The surface this binder covers is a stretch of hydrophobic side chains, mostly on β-strands, bordered by loops rich in acidic residues and glycine. It belongs to a DUF5640 domain-containing protein from Bacillota, and the binder is a 123-residue nanobody. The structures and binding changes described here come from computation, not observation.

Target: MTLATLLLALVGCGAGNIYGAWQAQAMDGLVFEFEKDGGFSVRQPDDPGNVLRGSYTLVGEAGIEILLEGGEERFSGTYAIASGELVLILSGERQYFSRYRG

Starting nanobody: QVQLQESGGGLVQPGGSLRLSCAASGDISGFVSVGWYRQAPGHQRELVAVKSVLRSTKYTESVKGRFTISRDNARKMVYLQMNSLKPEDTAVYYCNAVLLRRRGGSAVYEDYWGQGTQVTVSS

Co-folded model of the target and the binder:
């Protein structure tokens, strides 16, 4: 199943499959959250006062762009979701996430 | 209002190890990145290691495999474990943090530095 095929299946079953909270398998377990309104946040689960906010945009079939609030750098890449796992490739760096139930 | 204070520097023989610590105090919410830089006499300050929220941890080439940056969020500490030290690692080491703050409703990046700690590796 290609990434495009995965996205079409998710659109038919849920265009919002990226929505919600995801915990990185690396990066000290950072939690990324994608809101339906385009809001984006990053936090450490053991430091709840340390929340970074920003925005994201889904581009085409599997593209994503993330911008931290006040930041100048746009983090561009792709995403894929399968079997409860999110894979992000941002600025050429592949990262793996699982659903966060925190 | 953030203050960074390094500790753990000192004199060490080649091949030895040191662990640098950086204690953060004040309002440290909003960390975007934390890192270590170093400056030897007559040289420009150079990146040693940086850990950031949207990028993989980065090390300068000369320290890869020997140095490890880590973070203890509960204690508000950043560490640099330095193994297999060489005379070329002699420098003042500085802790750095970049925070994203809200000031008057606007998001602003704030950059903080410690005062530095001397690491000397005798030849």
């Amino acid at each position: 199943m290609t990434l495009a095929t995965l996205l079409l299946a998710l659109v038919g079953c849920g265009a919002g499959n990226i929505y919600g909270a995801w915990q990185a398998q690396a990066m000290d377990g950072l939690v990324f959250e994608f809101e339906k309104d385009g809001g984006f946040s990053v936090r450490q689960p053991d430091d709840p006062g340390n929340v970074l906010r920003g925005s994201y945009t889904l581009v085409g079939e599997a593209g994503i762009e993330i911008l931290l609030e006040g930041g100048e750098e746009r983090f561009s890449g792709t995403y894929a979701i399968a079997s409860g796992e999110l894979v992000l490739i941002l600025s050429g760096e592949r990262q793996y996430f699982s659903r966060y139930r925190g | 209002q953030v203050q960074l204070q390094e500790s753990g520097g000192g004199l060490v023989q080649p091949g030895g190890s040191l662990r640098l610590s950086c204690a953060a105090s004040g309002d440290i919410s909003g960390f975007v990145s934390v890192g270590w830089y170093r400056q030897a006499p007559g040289h420009q300050r150079e990146l040693v290691a940086v850990k950031s929220v949207l990028r993989s941890t980065k090390y300068t080439e000369s320290v890869k495999g020997r140095f490890t940056i880590s973070r203890d969020n509960a204690r508000k500490m950043v560490y640099l474990q330095m193994n297999s030290l060489k005379p070329e690692d002699t420098a003042v080491y500085y802790c750095n943090a970049v925070l994203l703050r809200r000031r008057g409703g606007s998001a602003v990046y704030e950059d903080y530095w410690g005062q530095g700690t001397q690491v000397t590796v005798s030849s």

Residues are numbered sequentially along each chain, without an antibody numbering scheme. Each trial is compared with the current lead, which at first is the starting nanobody.

## Trial 1: F31H, K51Y and S56H

Problem: I'm tempted to drop F31H in CDR1, with K51Y and S56H in CDR2. Would that mean missing a better binder?

Solution: No, drop them; predicted binding declines. In the current lead, F31 hydrogen-bonds through its backbone to target N50, K51 forms a salt bridge with target D28, and S56 hydrogen-bonds to target E93. The variant has no reliable placement. Losing the lysine's charge or crowding the serine's site could be responsible, but the substitutions can't be judged separately.

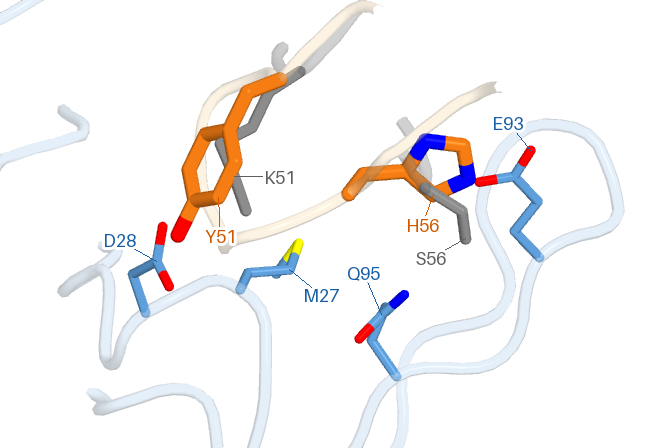
S56H and K51Y on the earlier design's pose near target D28, E93 and Q95, with old side chains gray, new ones orange and target residues blue. The close-ups each come from a single predicted structure, whose polar contacts are dashed; only those that persist from model to model count as bonds in the text.

## Trial 2: A107Y

Problem: Say whether A107Y, in CDR3, raises predicted binding.

Solution: It doesn't; it lowers it. A107 rests against target E69, and with tyrosine the model can't settle on a complex. The ring may be too bulky for a spot that suits a methyl group.

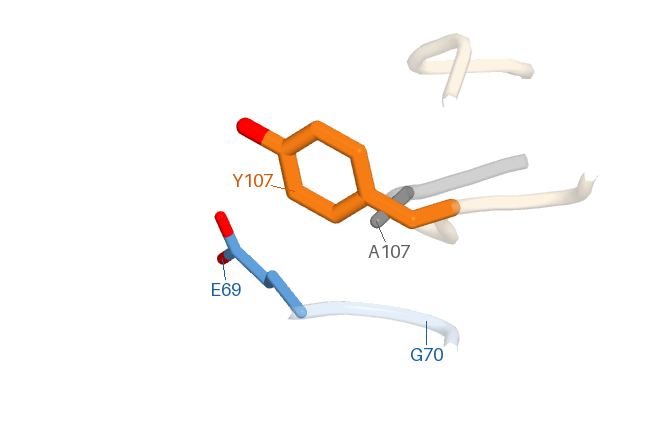
A107Y laid onto the earlier design's pose, beside target E69 and G70.

## Trial 3: A107L

Problem: Can you tell me whether A107L improves or worsens binding?

Solution: It worsens it, by prediction. Leucine also leaves the docking uncertain where alanine sat against target E69. With both aromatic and aliphatic replacements losing ground, size is the likelier issue.

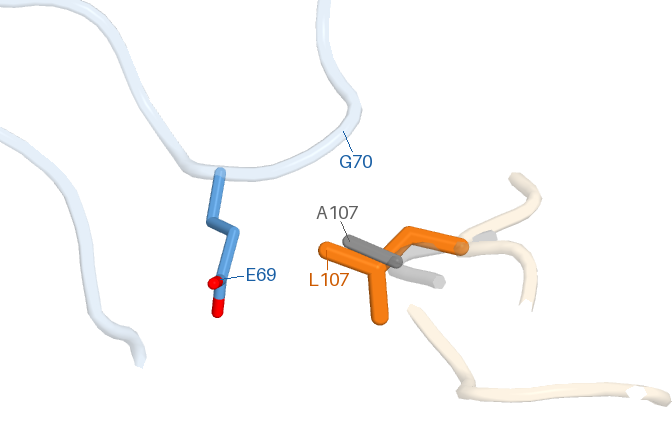
A107L beside target E69 and G70.

## Trial 4: Y109N

Problem: Would dropping Y109N, in CDR3, mean missing a better binder?

Solution: No, binding is predicted to fall. Y109 lies against target G70 and G71, where the lack of side chains exposes the backbone. Asparagine gives no dependable pose, perhaps because it is too short to replace that contact.

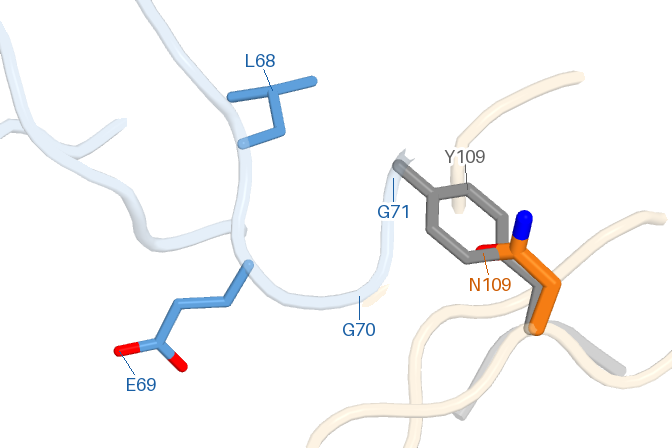
Y109N near target E69, G70 and G71.

## Trial 5: F31M and R55Y

Problem: Say whether F31M in CDR1 and R55Y in CDR2 together raise binding.

Solution: They don't; they lower it in the model. R55 forms a salt bridge with target E73 and leans on target F75, while F31 bonds to target N50 through its backbone. The variant can't be placed with confidence. Tyrosine's lack of charge is a plausible cause, though F31M may contribute.

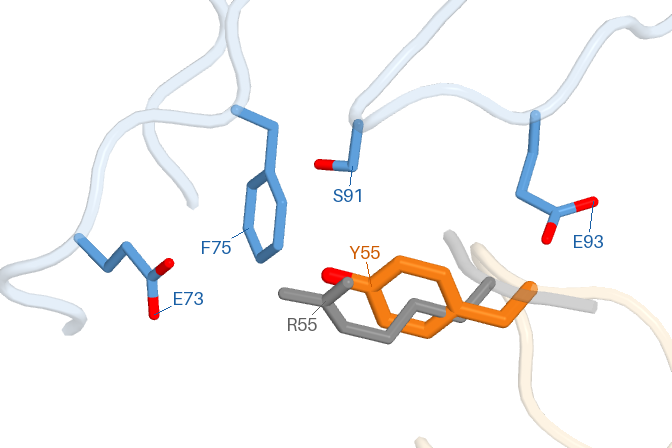
R55Y near target E73, F75 and E93.

## Trial 6: L54M

Problem: Does L54M, in CDR2, improve or worsen binding?

Solution: It improves predicted binding, and the variant becomes the current lead. L54 sits among target F32, F40, L68 and F75. Methionine keeps the phenylalanine contacts and touches target I66 in place of L68. Its flexible, unbranched chain probably adapts better to this pocket, and sulfur packs well against aromatic rings.

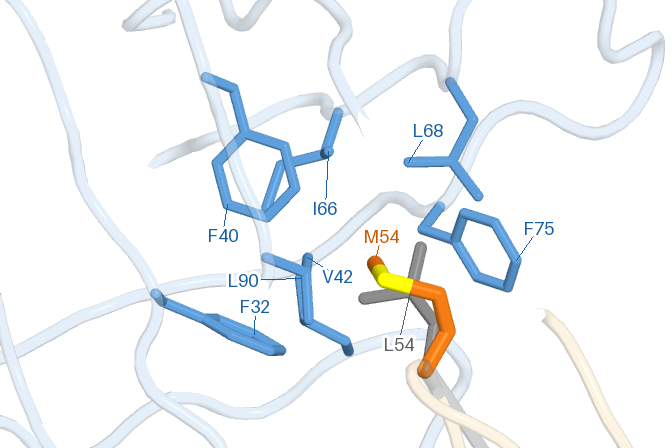
L54M among target F32, F40, I66, L68 and F75.

## Trial 7: Y109R

Problem: I'm tempted to skip Y109R in CDR3. Would I miss a better binder?

Solution: No, skip it; predicted binding drops sharply. Tyrosine's packing on target G70 and G71 gives way to an unresolved complex. A positive charge looks attractive beside an acidic loop, but net charge is evidently a poor guide here.

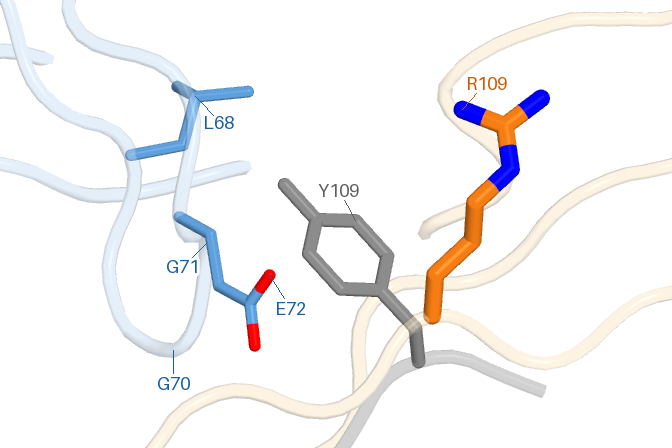
Y109R laid onto the earlier design's pose, near target G70, G71 and E72.

## Trial 8: V32P

Problem: Say whether V32P, in CDR1, raises binding.

Solution: It doesn't; the model expects a large loss. V32 packs against target L52, and the proline variant has no trustworthy placement. Proline restricts the backbone and removes an amide hydrogen, which may distort CDR1.

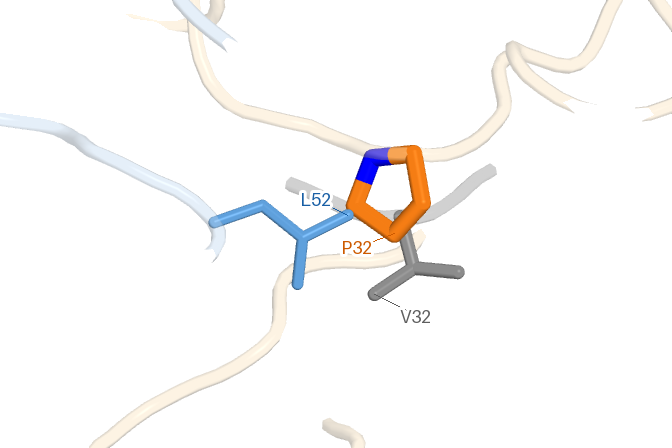
V32P beside target L52.

## Trial 9: F31Y, V32R and K51N

Problem: Can you tell me whether F31Y and V32R in CDR1, with K51N in CDR2, improve or worsen binding?

Solution: They worsen predicted binding greatly. In the current lead, F31 only grazes target N50 and L52, V32 packs on that L52, and K51 pairs with target D28. No clear binding mode survives. Putting a charge against leucine and removing a salt bridge both look costly, but no single substitution can be blamed.

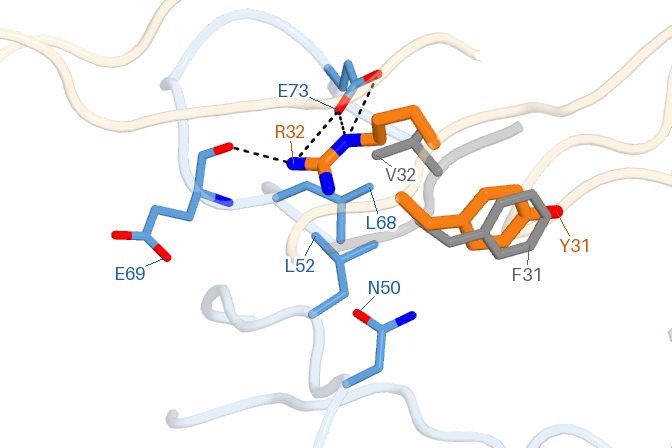
V32R and F31Y near target N50, L52 and L68.

## Trial 10: R55N

Problem: If I leave out R55N, in CDR2, do I miss a better binder?

Solution: No, its predicted binding is far weaker, and its docking is uncertain. Asparagine has neither the charge for arginine's salt bridge with target E73 nor its length for lying along target F75. Tested alone, this substitution gives more direct evidence than trial 5 that R55 matters.

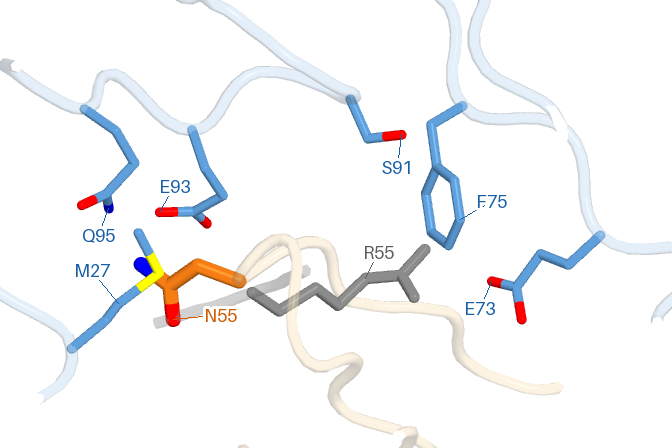
R55N near target E73, F75 and E93.

## Trial 11: M54D and L100K

Problem: Say whether M54D in CDR2 and L100K in CDR3 together raise binding.

Solution: They don't; computed binding falls steeply. M54 occupies the target's phenylalanine pocket, and L100 packs on target L52 and E69. The model finds no convincing complex for the variant. Burying aspartate among aromatic rings is probably expensive, though the lysine may hurt too.

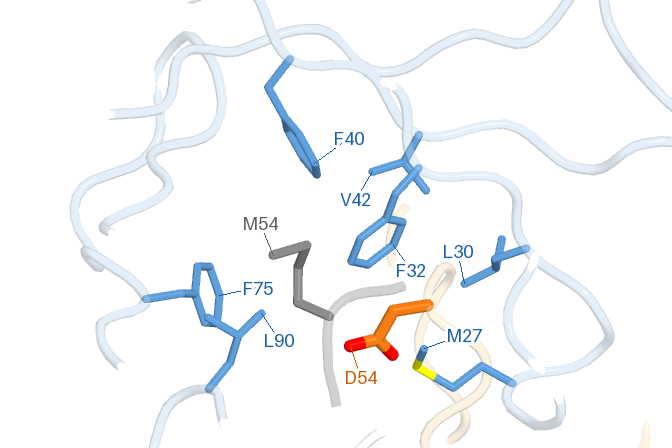
M54D laid onto the earlier design's pose, among target F32, F40, V42 and F75.

## Trial 12: L100I

Problem: Does L100I, in CDR3, improve or worsen binding?

Solution: It improves it in the model, and joins the current lead. Leucine packs on target L52 and E69, whereas isoleucine only brushes them, so the contacts don't explain the gain. Branching closer to the backbone might help shape CDR3.

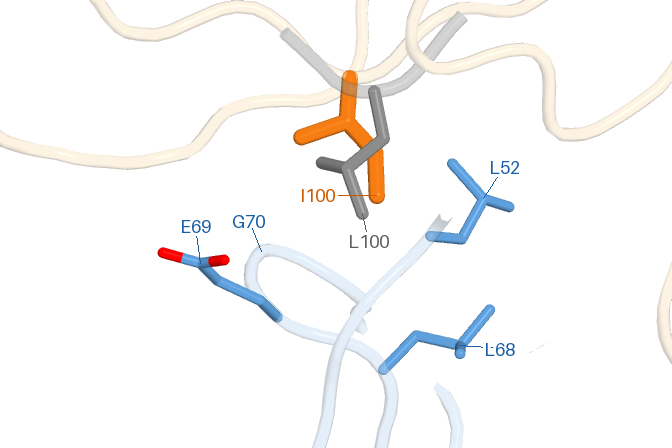
L100I near target L52, L68, E69 and G70.

## Trial 13: Y109E

Problem: I'm tempted to drop Y109E, in CDR3. Would that mean missing a better binder?

Solution: Yes, keep it; it is predicted to bind better and becomes the current lead. Tyrosine simply packed on target G70 and G71. E109 makes a backbone-to-backbone hydrogen bond with G70, packs on target G71 and E72, and hydrogen-bonds to the backbone of E72. Binder I100 now settles against target L68, E69 and G70, while binder V53 loses touch with target L52.

The new bonds seem to outweigh the like charge on E72. Glutamate may combine reach and hydrogen-bond acceptance in a way that asparagine and arginine can't, although those were tried before L100I.

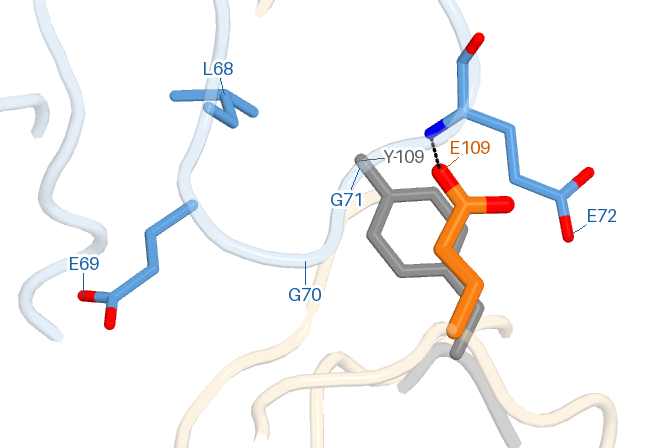
Y109E beside target G70, G71 and E72.

## Trial 14: S56H and R102P

Problem: Say whether S56H in CDR2 and R102P in CDR3 together raise binding.

Solution: They don't; they lower predicted binding by a wide margin. S56 hydrogen-bonds to target E93 and Q95, and R102 forms a salt bridge with target E69. The variant's position is left in doubt. Histidine may crowd the serine's site, and proline removes a charge while constraining the loop, so either could account for the loss.

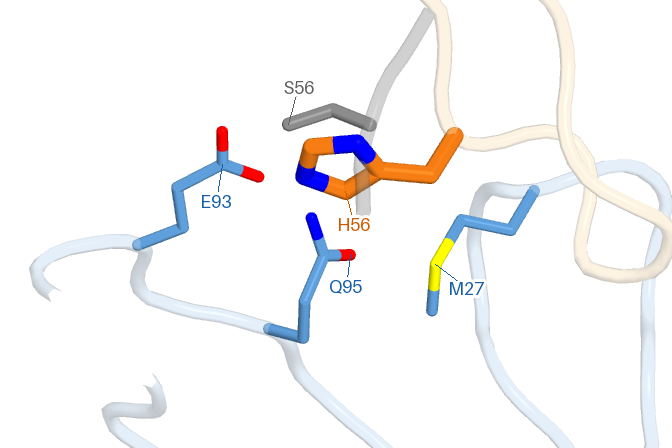
S56H laid onto the earlier design's pose, near target E93 and Q95.

## Trial 15: S29F and G30P

Problem: Can you tell me whether S29F and G30P, both in CDR1, improve or worsen binding?

Solution: They make it much worse, by prediction. S29 just skims target G49 and N50, while the G30 backbone hydrogen-bonds to N50. The variant doesn't dock convincingly. Replacing flexible glycine with proline could disrupt that backbone geometry, though S29F isn't tested separately.

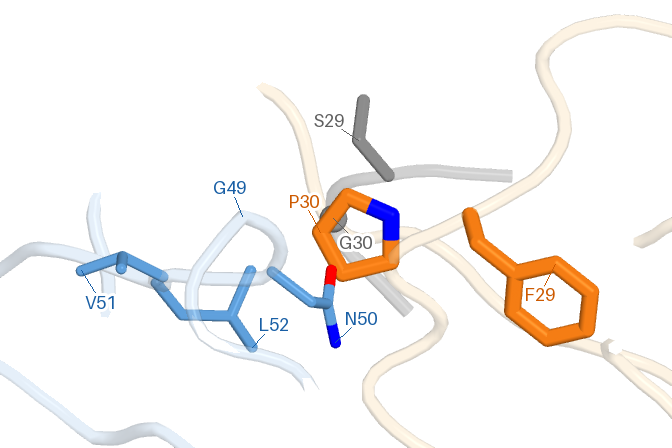
G30P and S29F laid onto the earlier design's pose, near target G49 and N50.

## Trial 16: S29Y, F31Y and V53M

Problem: Would dropping S29Y and F31Y in CDR1, with V53M in CDR2, mean missing a better binder?

Solution: Yes, keep them; modelled binding rises and all three enter the current lead. M53 retains valine's contacts with target L30 and V42 and extends to target R43 and L52. Y31 keeps the backbone bond to target N50 and adds packing there. Y29 makes no lasting contact where serine skimmed target G49 and N50, and binder M54 loses target I66.

Broader packing is a plausible reason for the gain, but the credit belongs to the set. F31Y also appeared in trial 9, a reminder that a losing combination can contain a usable substitution.

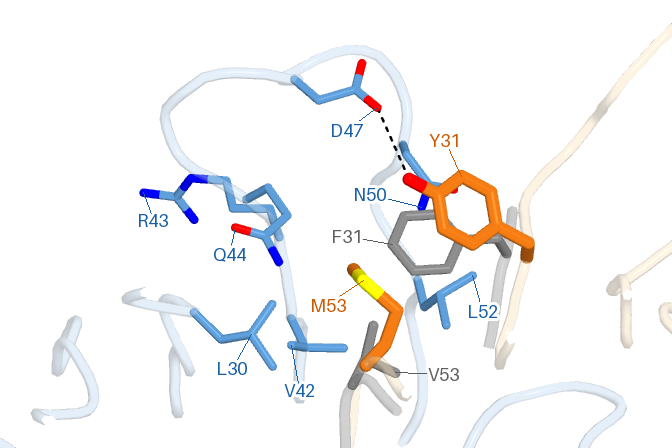
V53M and F31Y near target L30, V42, R43, N50 and L52.

## Trial 17: V32L and S106R

Problem: Say whether V32L in CDR1 and S106R in CDR3 together raise binding.

Solution: They do, in the prediction, and both are carried forward. V32 now only grazes target L52 and L68, whereas the longer leucine packs on L52. Neither serine nor arginine at binder position 106 holds a steady contact. Restored hydrophobic packing is the visible explanation, though a longer-range effect of arginine's charge can't be excluded.

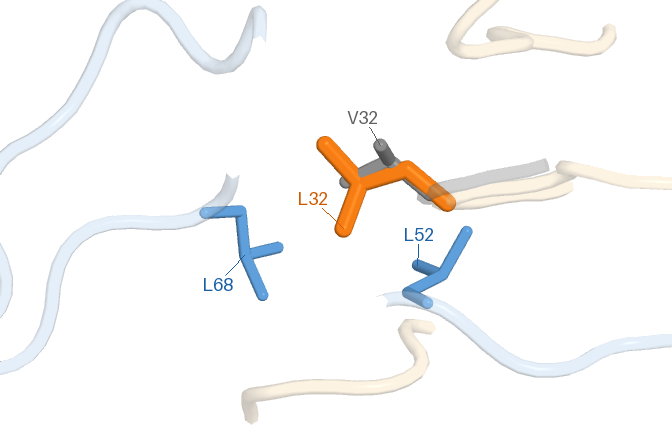
V32L near target L52 and L68.

## What this target wants

The best design overall carries S29Y, F31Y, V32L, V53M, L54M, L100I, S106R and Y109E. It is predicted to bind far better than the starting nanobody, with a confidently modelled interface.

Final nanobody: QVQLQESGGGLVQPGGSLRLSCAASGDIYGYLSVGWYRQAPGHQRELVAVKSMMRSTKYTESVKGRFTISRDNARKMVYLQMNSLKPEDTAVYYCNAVLIRRRGGRAVEEDYWGQGTQVTVSS

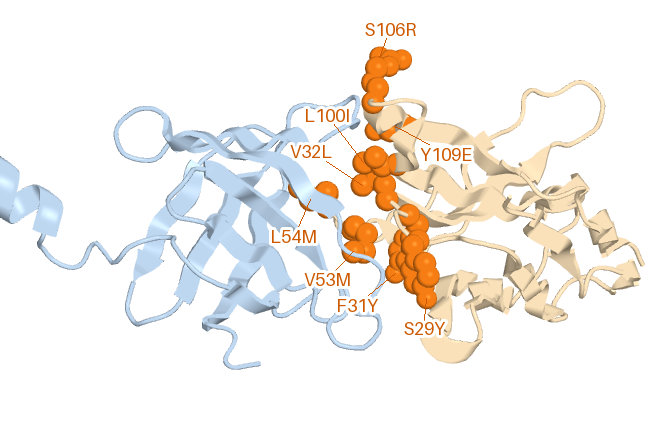
The whole final complex, with the target pale blue, the binder pale orange and side chains that differ from the start as orange spheres.

At the center, the predictions favor flexible hydrophobic side chains. Binder M54 ends up among target F32, F40, L68 and F75, and M53 spreads over target L30, V42, R43 and L52. Beside them, binder L32 covers target L52, and I100 meets target L68 and G70.

Around the rim, they favor keeping specific polar partners. Binder K51 pairs with target D28, R55 with E73, and R102 with E69. The small S56 hydrogen-bonds to target E93 and Q95, and framework N73, never varied, bonds to target D46.

The target's loops also offer close backbone contacts. Binder G30 and Y31 use their backbones to hold target N50, with Y29 packing on target G49 and N50 in the final model. Binder E109 grips the backbone of target G70 and E72 despite the nearby negative charge.

The predictions argue against bulk at binder position 107, proline at 32, asparagine or arginine at 109, and giving up R55. Less firmly, because these were only tried in combination, they discourage charges at the hydrophobic positions 32, 54 and 100, proline at 30 or 102, histidine at 56, and the loss of K51.